The target is PqqD (coenzyme PQQ synthesis protein D) from Demequina, and the binder is a nanobody, with both chains numbered sequentially.

Target sequence: MIPDDALVTATWDDLIERDGQALALSGNDVSLLSELATAAVLFCAEGDATVSAIAAHLEELFGAPEGADTSAAVREVLTTLQNRGVVSITG
Starting nanobody: EVQLVESGGGLVQPGGSLRLSCVGSGRVLHYYPTGWYRQAPGQEPEFLARIRLSGSTDYADSVKGRFTISRDLAKSTVYLQMDYLKPEDTAVYYCNANRRRLGDEAWGQGTQVTVSS

The two are predicted to dock like this:
Amino acid sequence: MIPDDALVTATWDDLIERDGQALALSGNDVSLLSELATAAVLFCAEGDATVSAIAAHLEELFGAPEGADTSAAVREVLTTLQNRGVVSITG
Amino acid sequence: EVQLVESGGGLVQPGGSLRLSCVGSGRVLHYYPTGWYRQAPGQEPEFLARIRLSGSTDYADSVKGRFTISRDLAKSTVYLQMDYLKPEDTAVYYCNANRRRLGDEAWGQGTQVTVSS
């Protein structure tokens, strides 16, 4: 389980964003990001951010998920982004 | 695409206060760090204050303690509270949205602030 204080670093090579959705280039991979993933990546683009800070930002934008643990949803998004080389999670 | 509209400028006496507003289109404040610059005639633009996506702030040394940046995300508005105004604060004040790593930037049209007896 990714800790709340783990640091998330943006590792994409190029990023374009329009109307809340981004395309991220990392190596030879191009990924179309969901609105939730896009917001997370843009938040990290200003500098490293903790998982808890990202979760707070996403909750402010999108509200708490119905009946679900917000932290679990955020961790799933961040894990997917790391597997695609868009972010790196340390800590 | 990104549109920023400043308001709240005007004429104020030395020692007075003024609050500037910047309304951003859509969800600009959720996706762009935003801030304030000013430019007096014949001068280079001067950075004043910035608020990041996290809500954390930076200020130029020249305005620390007198100017305060804040935002209301629900109203898509960034504010600059200016206290203890001096004649040297007379300038056009600009709102700016900037994502340096993505290489995009937008400016408002500016609002005039005049501090005069």

Every structure and every outcome described here was computed; nothing was measured in an assay, so whether any of these nanobodies really binds is unknown.

The first mutant carried S54G, in CDR2. In this binder, the edit was predicted to boost binding, by a clear margin, and it was carried forward. S54 had packed against the target's F43, a helix residue. G54, with no side chain, kept only a faint contact with F43 and H57. Meanwhile the binder's R27, in CDR1, gained a salt bridge with the target's E35. That pairing of opposite charges may account for the gain, though why it should follow from an edit in another loop is not clear from the contacts.

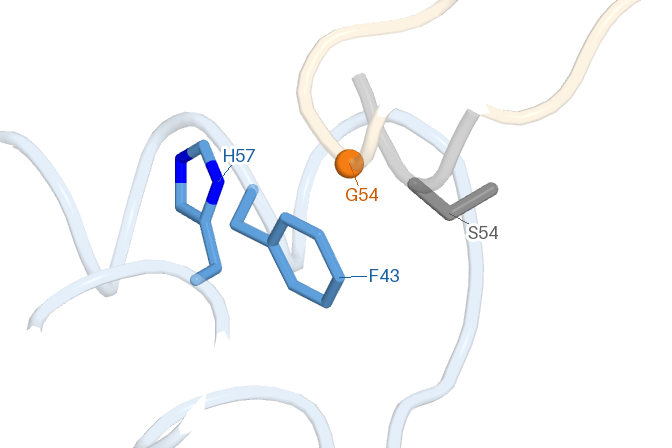
S54G in close-up, with the old side chain in gray, the new one in orange and the target's F43 and H57 in blue. In every panel, a dashed line is a polar contact in that particular model; a bond that most other predictions lack is treated as absent in the text.

The next mutant joined two edits, Y31S in CDR1 and L102V in CDR3. Once this variant was considered, binding to the target was expected to fall far below the running best, so neither edit was kept. Y31 had packed on the target's G20 and L42 and hydrogen-bonded to E35, while L102 had sat against W12, L15 and L42. The model gave no reliable placement for the variant, so its new contacts can't be read. Serine is much smaller than tyrosine and has no ring to cover L42, which may have contributed, but this mutant alone can't divide the blame between the two edits.

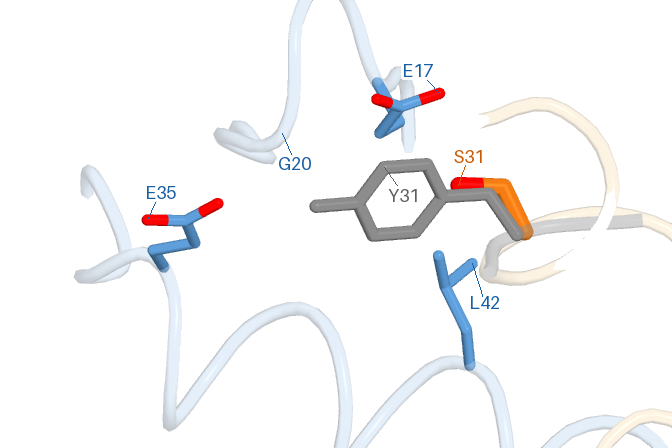
Y31S laid onto the earlier design's pose, with the target's E17, G20, E35 and L42.

R101N changed a CDR3 arginine that lay against the target's A10 and W12, at the strand and loop near the start of its chain. Computed for R101N: much weaker binding to the target, and the running best stayed as it was. No trustworthy pose came out for N101 either. Asparagine is shorter than arginine and carries no charge, so it probably couldn't cover the broad face of W12 as the longer side chain had.

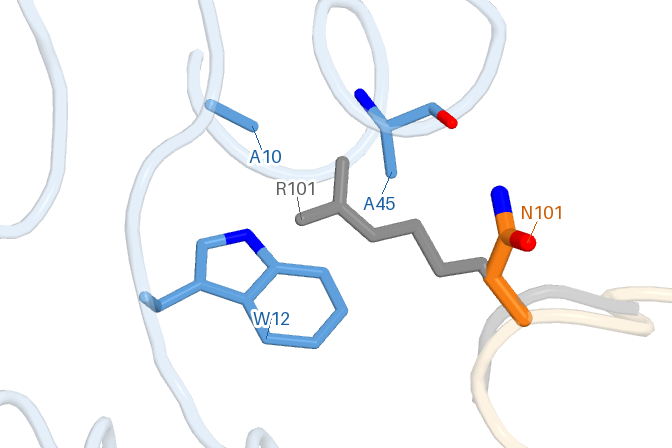
R101N laid onto the earlier design's pose, with the target's A10, W12 and A45.

The same arginine was then replaced by an aromatic residue, R101Y. This variant was predicted to bind the target far less tightly than the running best, and it was dropped. Instead of lying on A10 and W12, Y101 packed on F43, A56, H57 and E60, because the whole nanobody had settled in a different pose. The new site gave the tyrosine plenty to touch, but the original arrangement was gone. A ring is stiffer than arginine's flexible chain and lacks its charge, which may be why it didn't serve as a substitute.

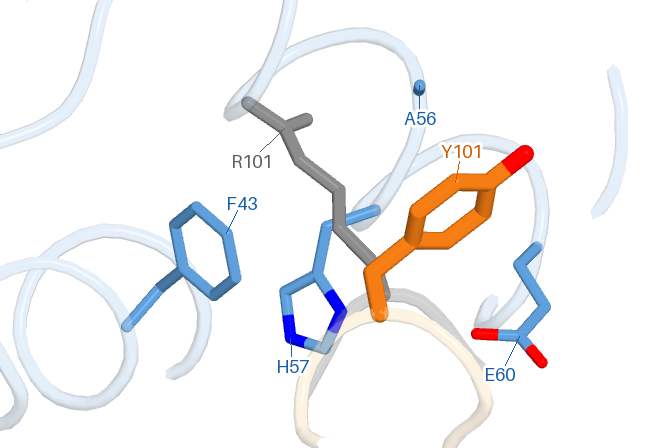
R101Y in its own pose with the old binder laid onto it, and the target's F43, A56, H57 and E60.

R52A trimmed a CDR2 arginine that had made only a passing contact with the target's E46. In the R52A variant, the binder's predicted hold on the target was essentially unchanged, and the edit was not carried forward. A52 had no lasting contact with the target, but the neighboring R50 of the binder formed a salt bridge with E46. One positive charge seems to have stood in for another at this acidic residue, which would fit the level result.

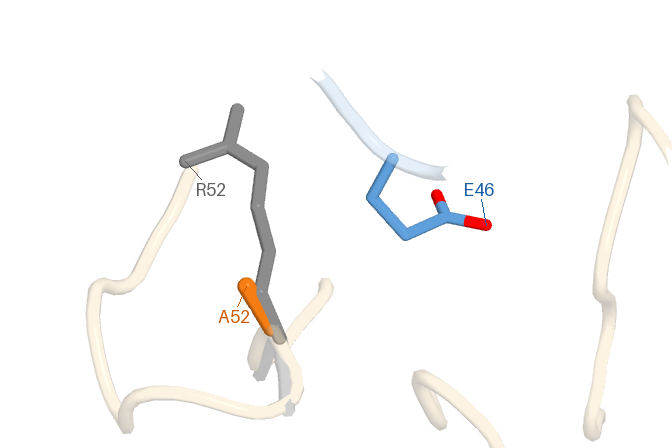
R52A, with the target's E46.

L102Y put a large, polar-tipped ring at the CDR3 position where leucine had packed on the target's W12, L15 and L42. In this binder, the edit was predicted to reduce binding severely, and L102 was retained. The variant had no dependable pose, so there are no new contacts to compare. Leucine is compact and wholly greasy, which suits a pocket lined by W12, L15 and L42; tyrosine is bulkier and brings a hydroxyl, and either difference could have been the trouble.

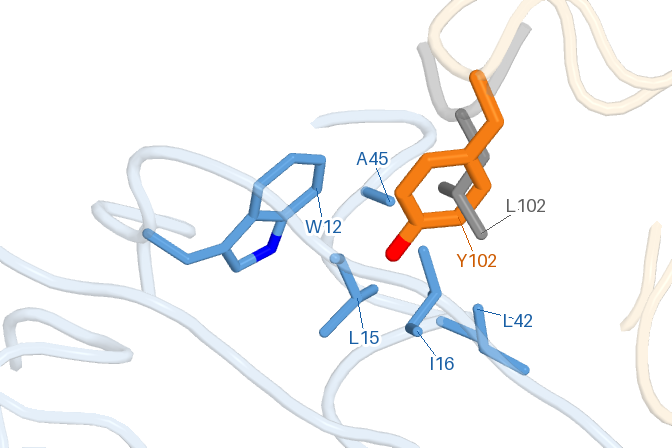
L102Y laid onto the earlier design's pose, with the target's W12, L15, I16, L42 and A45.

Y32W exchanged one aromatic residue for a larger one in CDR1, at a position with no steady contact with the target. Once the variant was considered, binding was expected to increase relative to the running best, and W32 was carried forward. The visible change was small: the tryptophan grazed the target's E17, a strand residue. So light a touch hardly explains a clear gain, and the contacts offer no better reason.

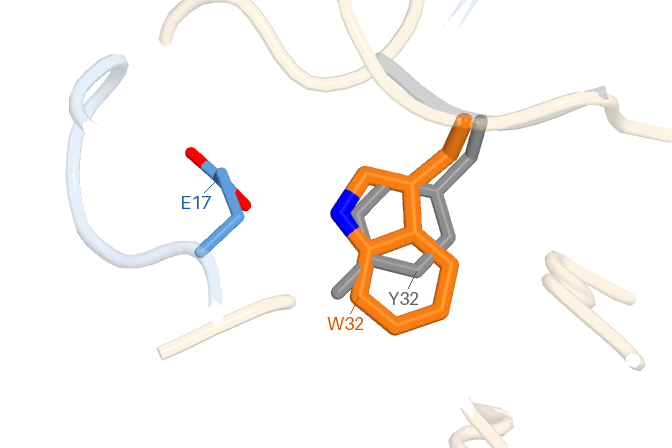
Y32W, with the target's E17.

The next mutant combined H30Y in CDR1 with S56T in CDR2. Computed for H30Y/S56T: tighter binding to the target, again by a plain margin, and both edits joined the running best. H30 had packed on the target's L61. Y30 kept that contact, added F62, and used its side chain to hydrogen-bond to the backbone of L61. Position 56 touched nothing on the target before or after. The tyrosine's larger ring and its hydroxyl make it the likelier source of the gain, but the two edits were never separated.

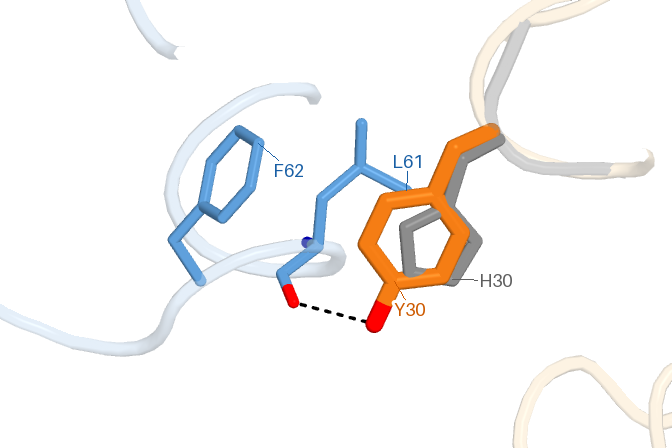
H30Y, with the target's L61 and F62.

R52N returned to the CDR2 arginine that brushed the target's E46. The variant was predicted to bind about as well as the running best, and R52 stayed. N52 had no steady contact. Around it, the binder's L53 lost the hydrogen bond from its backbone to E46, while R99 in CDR3 came to pack on E17. The loss and the gain may roughly have offset each other, and the arginine's own contact had been slight to begin with.

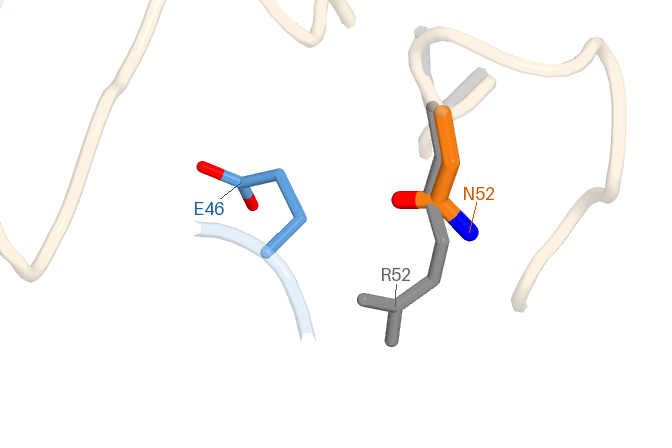
R52N, with the target's E46.

Y30W and L102R were then tried together, one in CDR1 and the other in CDR3. In the Y30W/L102R variant, the binder's predicted hold on the target was far weaker, and neither edit was adopted. W30 still packed on L61 and F62 but lost the hydrogen bond to the backbone of L61. R102 kept W12 and L15, gave up L42, and formed a salt bridge with E17. Elsewhere, Y31 came away from G20, and L53 lost both its packing on L42 and its backbone hydrogen bond to E46. Contacts of R99 with E46 and R101 with A45 were new, yet evidently not enough. A charged side chain among greasy neighbors is a plausible problem, but the shares of the two edits can't be told apart.

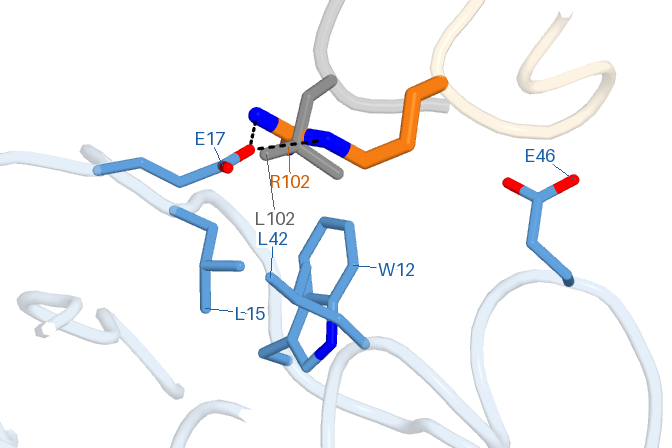
L102R, with the target's W12, L15, E17, L42 and E46.

Y30L replaced the CDR1 tyrosine with a smaller, purely greasy side chain. In this binder, the edit was predicted to reduce binding sharply, and Y30 was kept. L30 still packed on the target's L61, but the contact with F62 and the hydrogen bond to the backbone of L61 both disappeared. Y31 also let go of A39, while R99 gained packing on E17. Leucine has neither a ring nor a polar group, so it probably couldn't do both of tyrosine's jobs.

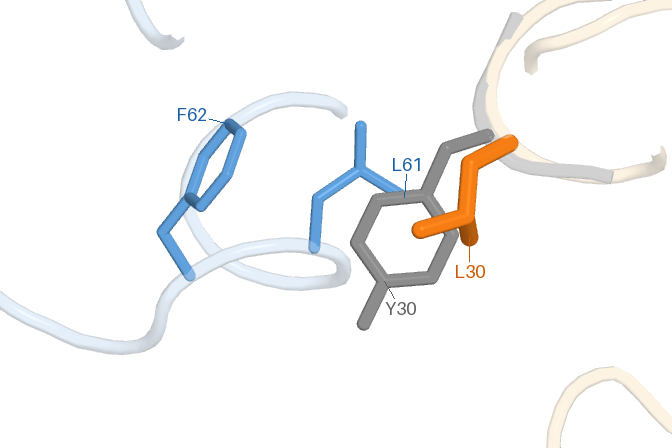
Y30L, with the target's L61 and F62.

L102V, now on its own, shortened the CDR3 leucine slightly. Once this variant was considered, binding was expected to stay about level with the running best, so leucine remained. V102 held on to W12 and L15 but no longer reached L42. Nearby, R101 exchanged its packing on A10 for A45 and hydrogen-bonded to the backbone of W12, while L53 lost its backbone hydrogen bond to E46. Valine is small and greasy like leucine, which probably explains why it was tolerated. The result also makes Y31S the stronger suspect in the earlier double mutant, although that one was built on a different background.

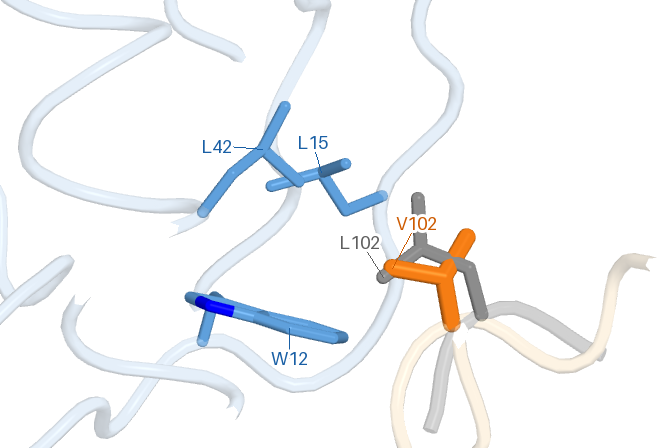
L102V, with the target's W12, L15 and L42.

R52F came paired with R99S, the first in CDR2 and the second in CDR3. Computed for R52F/R99S: much weaker binding to the target, and the running best was left alone. R52 had only skimmed E46, whereas R99 had held a salt bridge with E17. The variant had no reliable pose. Serine carries no charge and can't form that salt bridge, so R99S is a reasonable suspect, especially as position 52 had accepted alanine and asparagine. Still, a bulky phenylalanine there was not tested alone.

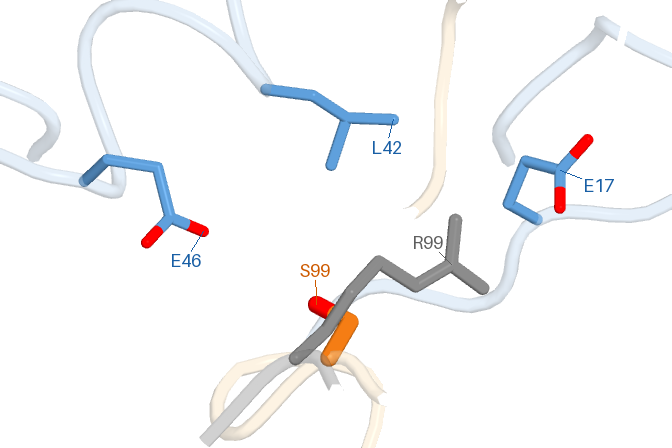
R99S, with the target's E17, L42 and E46.

R101H tried a shorter, ringed side chain at the CDR3 arginine, which by now packed on A10 and W12 and hydrogen-bonded to the backbone of A10. The variant was predicted to bind the target far less tightly than the running best, and it was rejected. H101 hydrogen-bonded instead to the backbone of A45, on a helix, and its packing on A10 and W12 was gone. One hydrogen bond had replaced another, so the lost packing on W12 is the likelier cost.

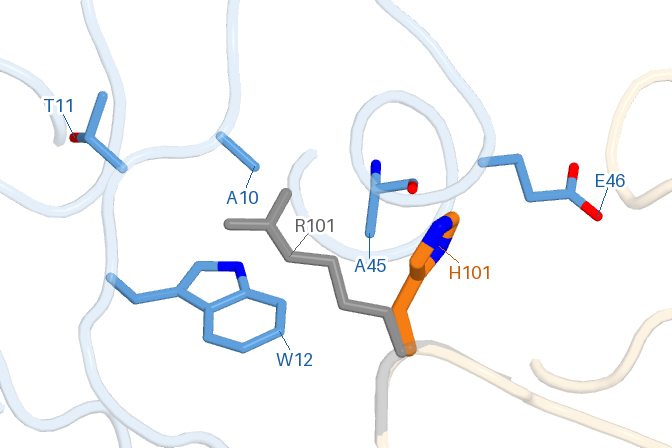
R101H, with the target's A10, T11, W12, A45 and E46.

L102F placed a ring without a hydroxyl in the CDR3 pocket. In the L102F variant, the binder's predicted hold on the target was much weaker, and L102 stayed. F102 packed on the same residues as leucine had, W12, L15 and L42, so its own contacts don't explain the drop. What changed was next door: R101 lost both its packing on A10 and its hydrogen bond to that residue's backbone. The larger ring may have pushed the arginine out of place.

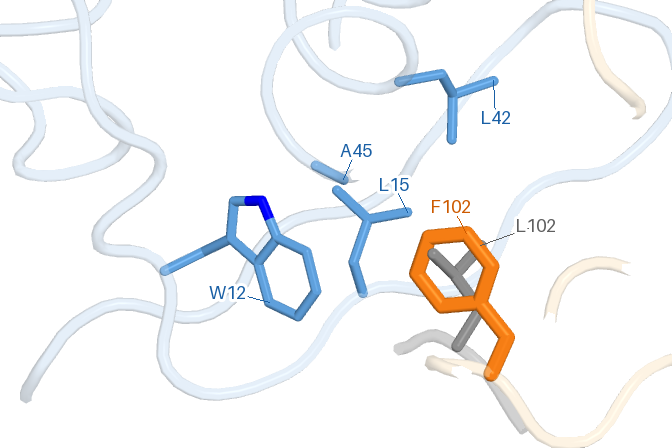
L102F, with the target's W12, L15, L42 and A45.

Y30R and G54I were made together, in CDR1 and CDR2. In this binder, the pair was predicted to reduce binding severely, and neither was kept. Y30 had been packing on L61 and F62 and hydrogen-bonding to the backbone of L61, while G54 lay only lightly near F43 and H57. No confident placement emerged for the variant. Arginine's charge is a poor match for greasy L61 and F62, but the bulk of isoleucine where glycine had been could equally be at fault.

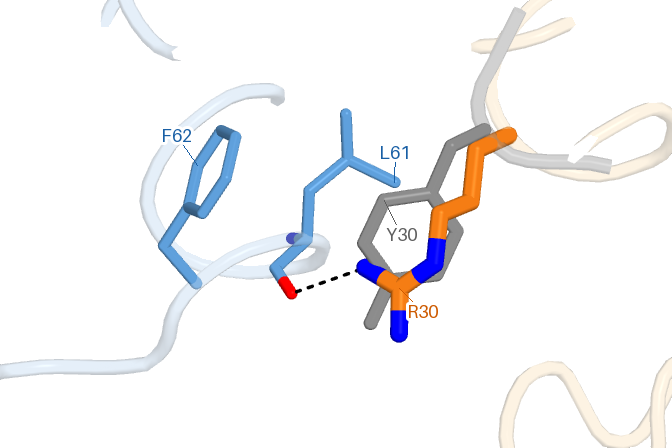
Y30R, with the target's L61 and F62.

Y30I set a branched, greasy side chain at the same CDR1 position. Once the variant was considered, binding was expected to decrease greatly relative to the running best, and tyrosine was retained. I30 packed on L61 alone, without F62 and without the hydrogen bond to the backbone of L61. Y31 lost A39, and the framework residue L73 lost E60. As with leucine, greasiness alone seems not to have been enough here.

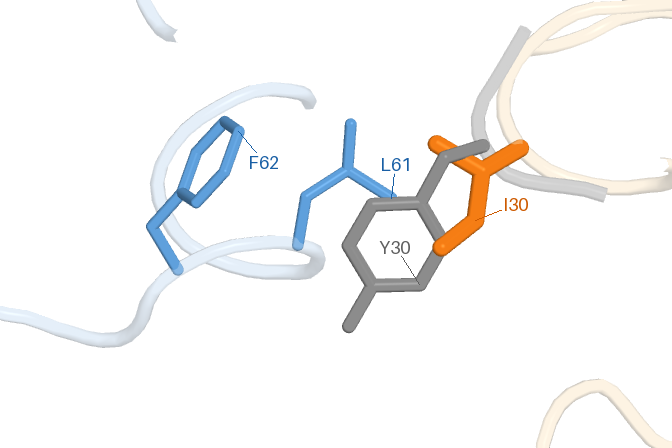
Y30I, with the target's L61 and F62.

The best design overall was therefore the one carrying H30Y/Y32W/S54G/S56T, predicted to bind far better than the starting nanobody, with a confidently modelled interface.

Best design: EVQLVESGGGLVQPGGSLRLSCVGSGRVLYYWPTGWYRQAPGQEPEFLARIRLGGTTDYADSVKGRFTISRDLAKSTVYLQMDYLKPEDTAVYYCNANRRRLGDEAWGQGTQVTVSS

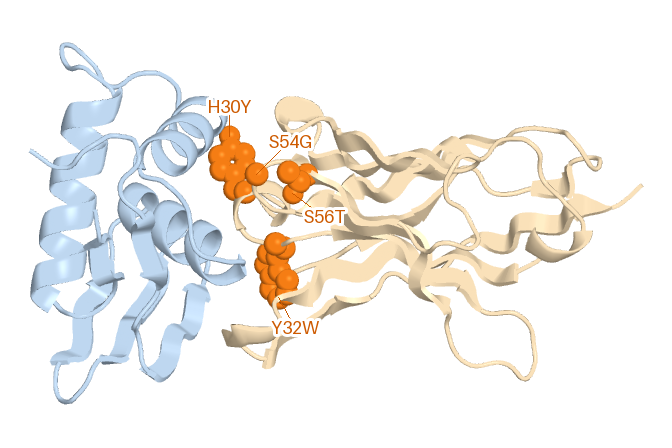
The whole complex, with the target in pale blue, the binder in pale orange and the side chains that differ from the start as orange spheres.

For this face of PqqD, the predictions favor a binder with a greasy center and positive charges around it. At position 102, a compact greasy side chain suits W12, L15 and L42: leucine and valine came out level, while tyrosine and phenylalanine did badly, and arginine failed in a double mutant. Position 101 wants arginine, whose long, charged side chain lies along A10 and W12; asparagine, tyrosine and histidine were all poor stand-ins. Position 30 favors tyrosine, which both packs on L61 and F62 and hydrogen-bonds to the backbone of L61. Leucine and isoleucine lost that combination, and tryptophan and arginine failed only alongside other edits.

The target's acidic residues reward positive partners. In the best model, R27 pairs with E35, R99 with E17 and the framework's R71 with E60, though only R99 was edited, and never alone. Y31, which packs on L42 and hydrogen-bonds to E35, is probably worth keeping too, with the same caution. Position 52 matters little when it is alanine or asparagine, glycine is favored over serine at 54, and tryptophan over tyrosine at 32, for reasons the contacts don't show. What to avoid, on these predictions, is a bulky ring at 102, a shortened or stiff side chain at 101, and a purely greasy one at 30.